Scientist: Our target is arsenate reductase from Pedobacter miscanthi: MFQTLNSIIEIKKNMKVFGMTTCVRTQKALEWFRHHEVAFVFHDIRKWGLSEHQIRDWDCKVGYRQFLNTHIQTWKNLYPKERAMTEHKEFALSLMHQKLALIKRPVIESNEVLMFGFDEQRYTAQFLKEESHNLNPSI

The starting binder is this nanobody: QVQLQESGGGLVQPGGSLRLSCAASGSISTIVNTGWYRQPPGKQREWVATISFASETVYADSVKGRFAISRDNAKNTVYLQMNDLKPEDTAVYYCNADIIYGESWGQGTQVTVSS

The predicted pose of the binder on its target:
């Protein structure tokens, strides 16, 4: 007995790339994924923003210190008191929501992956190895 | 350097259909998203639909079930099929591409839904 096409869920990696096309590290990641034919949907955070829920979800998974970028001009332009207050999680998360530039870019997110920044060695290990479970749908 | 040219706009009665086209030329391999935006009279430009280079599609809630975005890679063209058009769909429709190094916009095509 044949199942209808409506009952078949197409299995995809469902990868999102969050970033800005003016960001060099985002550009490198997009080039890498395009070159290696890794499928993704690009989320331009200047156009779409990010919700507090999304930022808190990342914090729950890896801790906000993994994605707070303290090496950019936006960080250096903060008042010293503001920088010190980022030792407190709730302040840091709120600040990143207000100033999205403080989030390390790009963010690579799928069901199996959450990575921050461009790292060709990590990308190679993660995305160019044999895909033994791509056909297992998530319900 | 990506150039976008829209076509297919016009005047249509409520309940009618139109198909917009967005032909891309130049550095096509740098495109990561192509999408449609619209600017209703006196309002801000708003997003309508996006298709990724891998053909994944996303729609604004206001157009789901009525609009369909698709792509013909041989022609480097993205289409927006607009069905069951309503007066509120009246706008200038713009094609946009997110490219690796920035973005590109078309010049827009007018869609008017009026009895």
């Amino acid at each position: 007995m044949f199942q209808t096409l409506n009952s078949i869920i197409e299995i995809k990696k469902n990868m999102k790339v969050f970033g800005m096309t003016t960001c060099v590290r985002t550009q490198k990641a997009l080039e890498w994924f395009r070159h290696h034919e890794v499928a993704f949907v690009f989320h331009d955070i200047r156009k779409w923003g990010l919700s507090e829920h999304q930022i808190r979800d990342w914090d729950c998974k890896v801790g906000y210190r993994q994605f707070l970028n303290t090496h950019i001009q936006t960080w250096k332009n903060l008042y010293p008191k503001e920088r010190a207050m980022t030792e407190h999680k709730e302040f840091a998360l709120s600040l990143m929501h207000q100033k999205l530039a403080l989030i390390k870019r790009p963010v690579i997110e799928s069901n199996e992956v959450l990575m921050f920044g461009f790292d060709e060695q990590r990308y190679t290990a993660q995305f160019l190895k044999e895909e033994s479970h791509n056909l297992n749908p998530s319900i | 350097q990506v150039q976008l040219q829209e076509s297919g706009g016009g005047l249509v009665q409520p309940g009618g259909s139109l198909r917009l086209s967005c032909a891309a030329s130049g550095s096509i391999s740098t495109i990561v998203n192509t999408g449609w935006y619209r600017q209703p009279p006196g309002k801000q430009r708003e997003w309508v639909a996006t298709i990724s280079f891998a053909s994944e599609t996303v729609y604004a809630d206001s157009v789901k079930g009525r609009f369909a975005i698709s792509r013909d890679n041989a022609k480097n063209t993205v289409y927006l099929q607009m069905n069951d058009l309503k007066p509120e769909d009246t706008a200038v429709y713009y094609c946009n591409a997110d490219i690796i190094y920035g973005e590109s916009w078309g010049q827009g095509t007018q869609v008017t839904v009026s009895s």

With each chain numbered sequentially, how does it sit?

Colleague: Structures and outcomes here all come from computation, not experiment. In CDR1, the backbones of S29 and I31 hydrogen-bond to target R34, V32 rests on target R34, F40 and F42, and N33 bonds to that F42's backbone. CDR2 covers target R34 and A39 through V41. In CDR3, I100 and Y101 lie against the target helix bearing Q27 and E31, while N96, D98 and E103 surround target K47.

Scientist: Is the G102F variant predicted to out-bind the start?

Colleague: No, it falls far short. Glycine's backbone hydrogen-bonds to target T21, whereas phenylalanine leaves no reliable pose. The loop may need glycine's small size or flexibility.

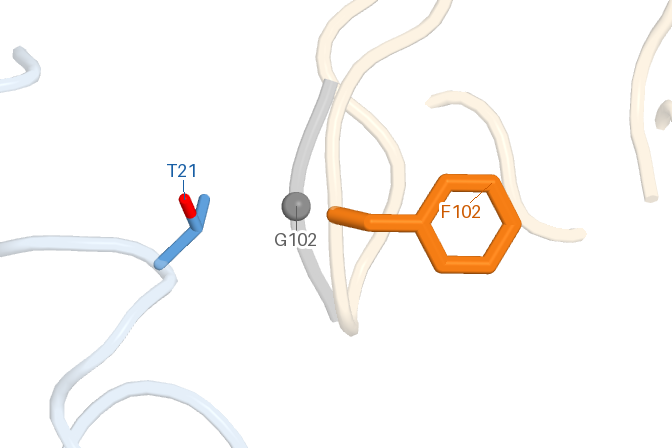
G102F near target T21, with old side chains gray, new ones orange and target residues blue. These views use one predicted model apiece and draw its polar contacts as dashes; the text counts only contacts that most of the models share.

Scientist: What happens to predicted binding with I100Y/E103L?

Colleague: It likely drops sharply. I100 packs against target Q27, L30 and E31, and E103 forms a salt bridge with target K47. The variant cannot be placed confidently. Added bulk or lost charge could be responsible, but the edits come together.

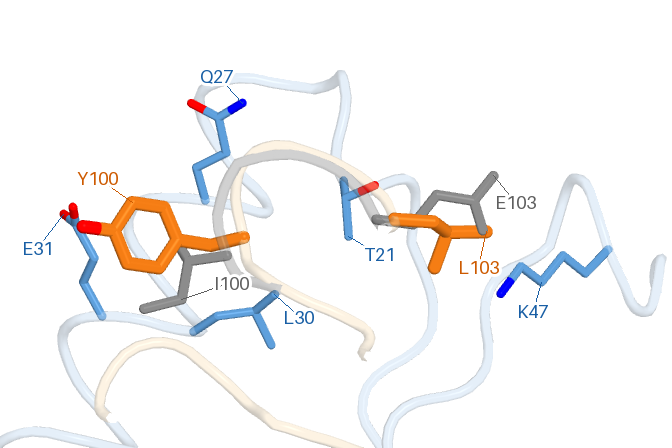
I100Y/E103L laid onto the earlier pose, with target T21, Q27, L30, E31 and K47.

Scientist: Does I99T favour binding or disfavour it?

Colleague: Favours it, by prediction, so this becomes the working design. Either residue only grazes target T21, which explains little. The binder's framework Y37 gains a hydrogen bond to target K47, so the benefit may be indirect.

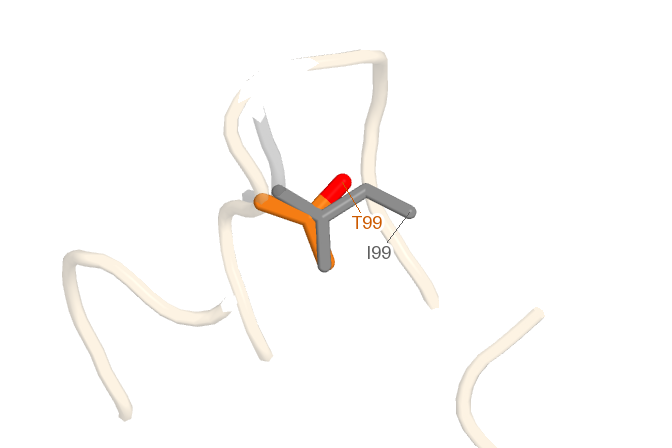
I99T, with no target residue close enough to draw.

Scientist: What's the likely effect of N33W?

Colleague: A large loss in predicted binding. Asparagine hydrogen-bonds to the backbone of target F42, in a strand, and with tryptophan no convincing pose emerges. The big ring probably cannot fit where the small amide does.

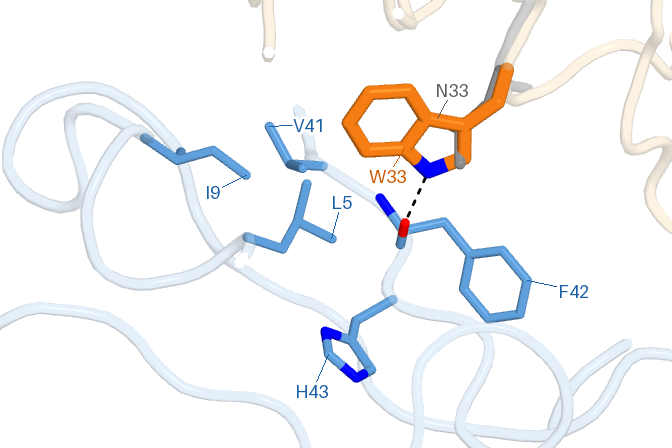
N33W amid target L5, I9, V41, F42 and H43.

Scientist: How does predicted affinity change with E56V?

Colleague: It holds about steady, so E56 stays. In the working design this CDR2 glutamate touches target N14 and V41, while valine touches only V41. The negative charge seems dispensable.

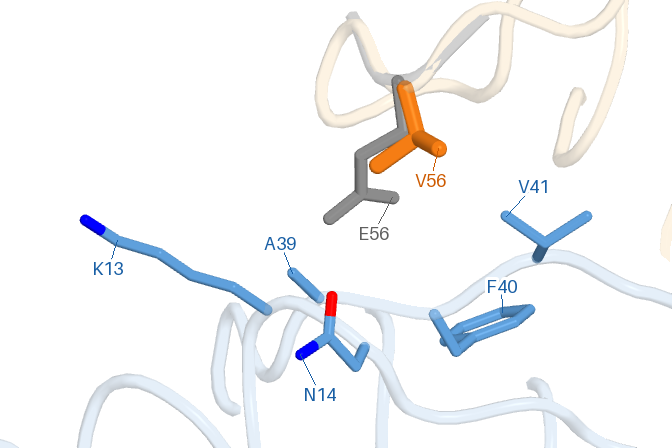
E56V with target K13, N14, A39, F40 and V41.

Scientist: Can V32I/T99H be expected to out-bind the working design?

Colleague: No, it falls short. Isoleucine keeps target F40 and F42 but trades target R34 for L30. Histidine, like threonine, just brushes target T21. This pair alone cannot tell us which edit costs more.

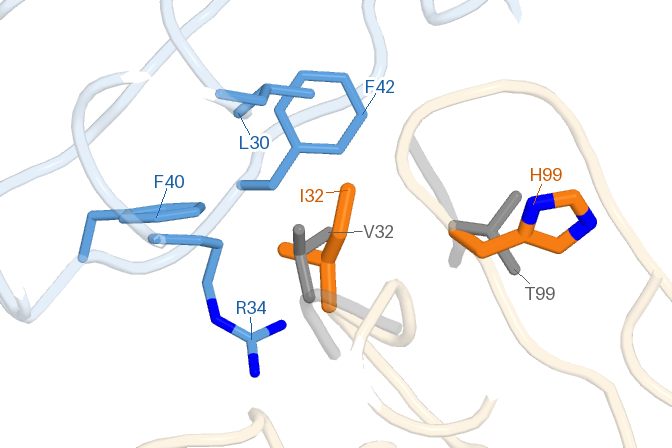
V32I/T99H with target L30, R34, F40 and F42.

Scientist: What happens to modelled binding in the D98G variant?

Colleague: It likely goes down. Aspartate packs on target F42 and pairs with target K47, though it sits near the like-charged target D44. Glycine makes no lasting contact. Relieving that repulsion apparently doesn't repay the lost interactions, and the loop may also loosen.

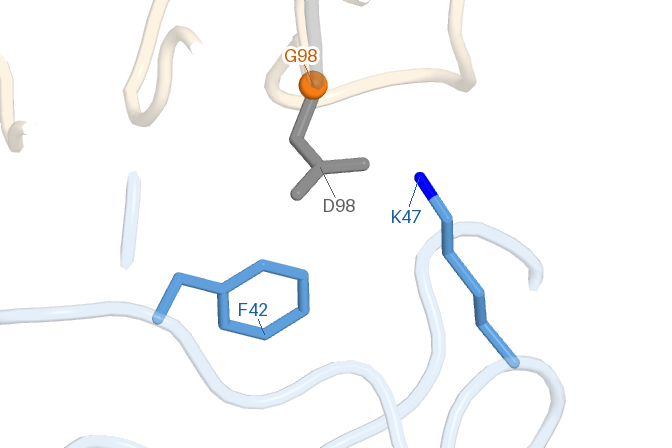
D98G beside target F42 and K47.

Scientist: Does I100L favour binding or disfavour it?

Colleague: The prediction strongly disfavours it. Isoleucine nestles against target Q27, L30 and E31, but leucine yields no dependable pose. Both are hydrophobic and equally large, so branching next to the backbone probably matters on this helix face.

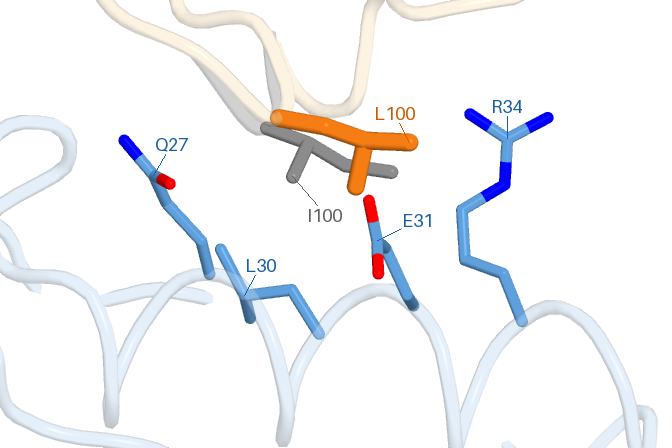
I100L with target Q27, L30, E31 and R34.

Scientist: What's the likely effect of G102M?

Colleague: A loss in computed binding. G102 now only skims target T21, as does methionine, so contacts don't explain it. Taken with the phenylalanine result, it suggests that this loop position tolerates large side chains poorly.

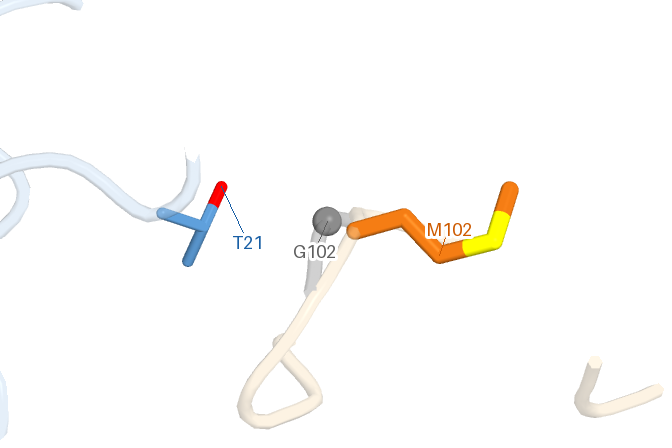
G102M near target T21.

Scientist: Describe the change in predicted affinity from V32I alone.

Colleague: It falls steeply. Isoleucine keeps valine's contacts with target R34, F40 and F42 and adds L30, but binder E56 loses target V41. The extra carbon may wedge a snug interface apart. That could account for the earlier pair's loss, though why the pair suffers less is unclear.

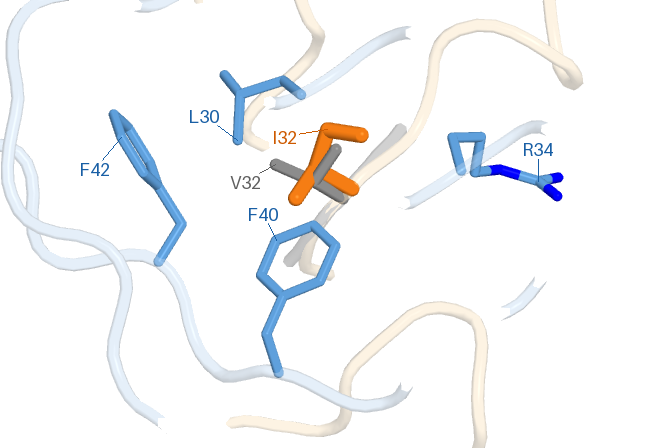
V32I against target L30, R34, F40 and F42.

Scientist: Is Y101D predicted to out-bind the working design?

Colleague: No, it falls well short. Tyrosine lies on target Q27 and E31 and hydrogen-bonds to the latter. Aspartate leaves the pose uncertain, plausibly because it removes the ring and brings negative charge toward that glutamate.

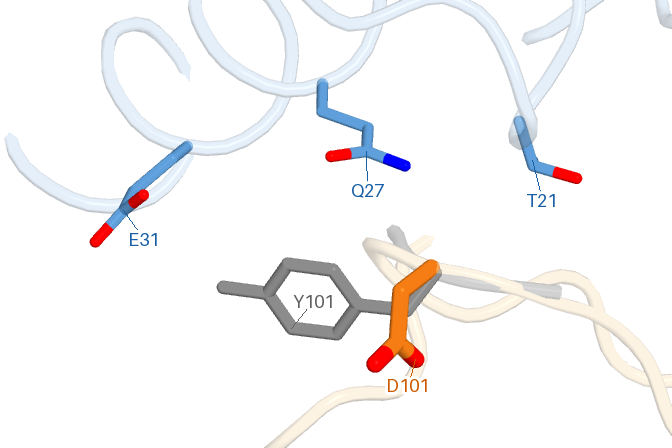
Y101D with target T21, Q27 and E31.

Scientist: What happens to predicted binding with S29K/Y101R?

Colleague: It likely decreases. Lysine preserves serine's backbone bond to target R34. Arginine replaces tyrosine's packing and hydrogen bond with a salt bridge to target E31. Neither edit can be singled out from this variant.

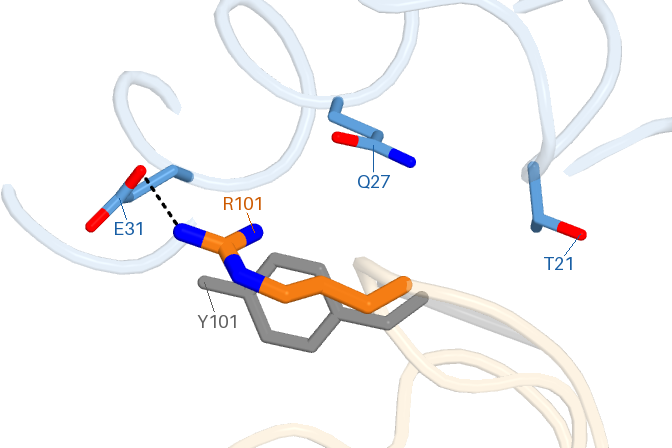
Y101R with target T21, Q27 and E31.

Scientist: Does I31L favour predicted binding or disfavour it?

Colleague: Neither, it seems, so I31 remains. Both residues bond to target R34 through their backbone, which may be why the side-chain swap matters little.

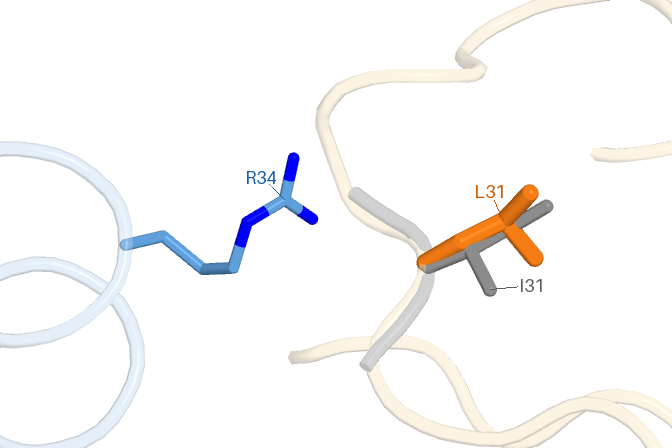
I31L beside target R34.

Scientist: What's the likely effect of Y101R by itself?

Colleague: A drop in predicted binding. Arginine forms a salt bridge with target E31 and both packs on and hydrogen-bonds to target Q27. Binder F53 gains target A39, but binder Y37 loses its bond to target K47. Complementary charge seems no substitute for tyrosine's ring lying across the helix.

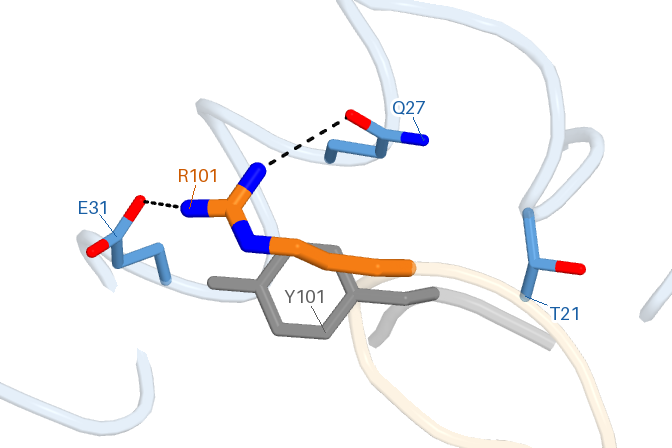
Y101R alone, with target T21, Q27 and E31.

Scientist: How does predicted affinity respond to F53W?

Colleague: It rises, and the edit joins I99T in the working design. Phenylalanine covers target R34 and F40. Tryptophan keeps both and extends over target E37, V38 and A39, while binder W47 picks up target Q3. This loop beside the strand apparently has room for a broader ring.

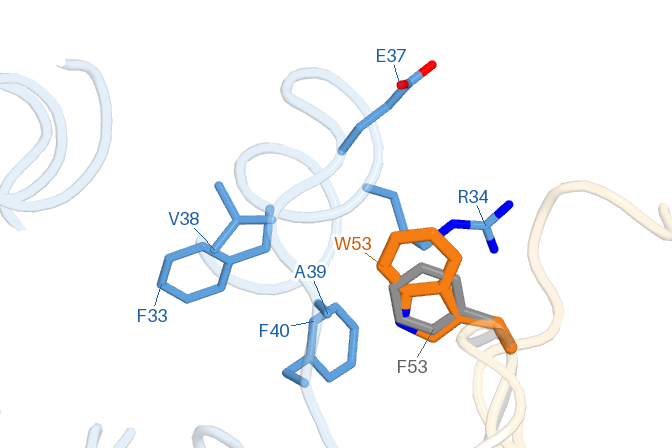
F53W with target F33, R34, E37, V38, A39 and F40.

Scientist: Can E56T/T57L be expected to out-bind that design?

Colleague: Yes, it can, and both edits are kept. Like the glutamate at this stage, threonine hydrogen-bonds to target N14 and packs on target V41, though it no longer packs on N14. Leucine lightly touches target I9, where T57 had no stable contact, and binder W47 loses target Q3. A shorter polar group or added hydrophobicity might help, but neither edit is isolated.

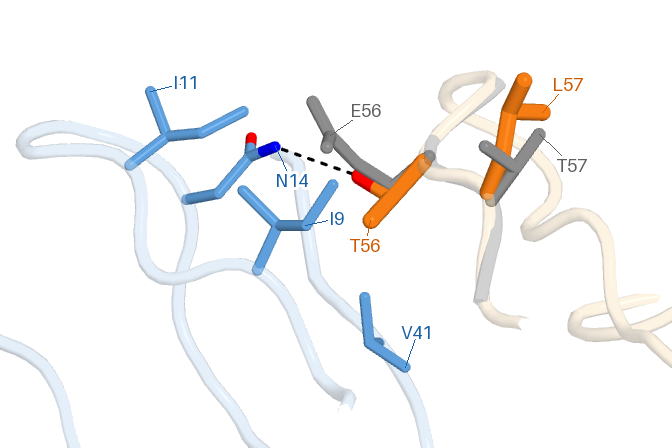
E56T/T57L with target I9, I11, N14 and V41.

Scientist: Which design comes out best overall?

Colleague: The one carrying F53W/E56T/T57L/I99T, predicted to bind far better than the start, with a confidently modelled interface: QVQLQESGGGLVQPGGSLRLSCAASGSISTIVNTGWYRQPPGKQREWVATISWASTLVYADSVKGRFAISRDNAKNTVYLQMNDLKPEDTAVYYCNADTIYGESWGQGTQVTVSS

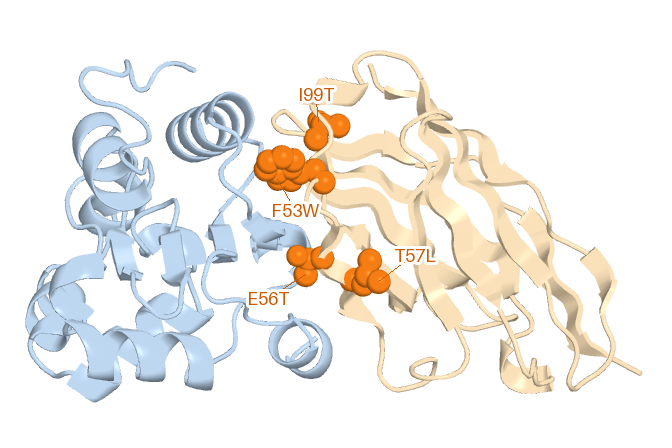
The final complex, target pale blue and binder pale orange, with side chains that differ from the start as orange spheres.

Scientist: So what does this target want from a binder?

Colleague: The predictions favour close fit over target R34, F40 and F42: valine at binder 32, asparagine at 33 for the backbone bond, and a broad tryptophan at 53. Binder 29 and 31 contribute through their backbones.

Against the target's Q27–E31 helix face, they favour isoleucine at binder 100 and tyrosine at 101, followed by glycine at 102. Target K47 is met by the binder's acidic D98 and E103 and polar N96 and Y37. Threonine is preferred to isoleucine at binder 99, and T56 with L57 is favoured as a pair.

They argue against extra bulk at binder 32, 33 or 102, leucine at 100, either charge at 101, and stripping the side chain from D98.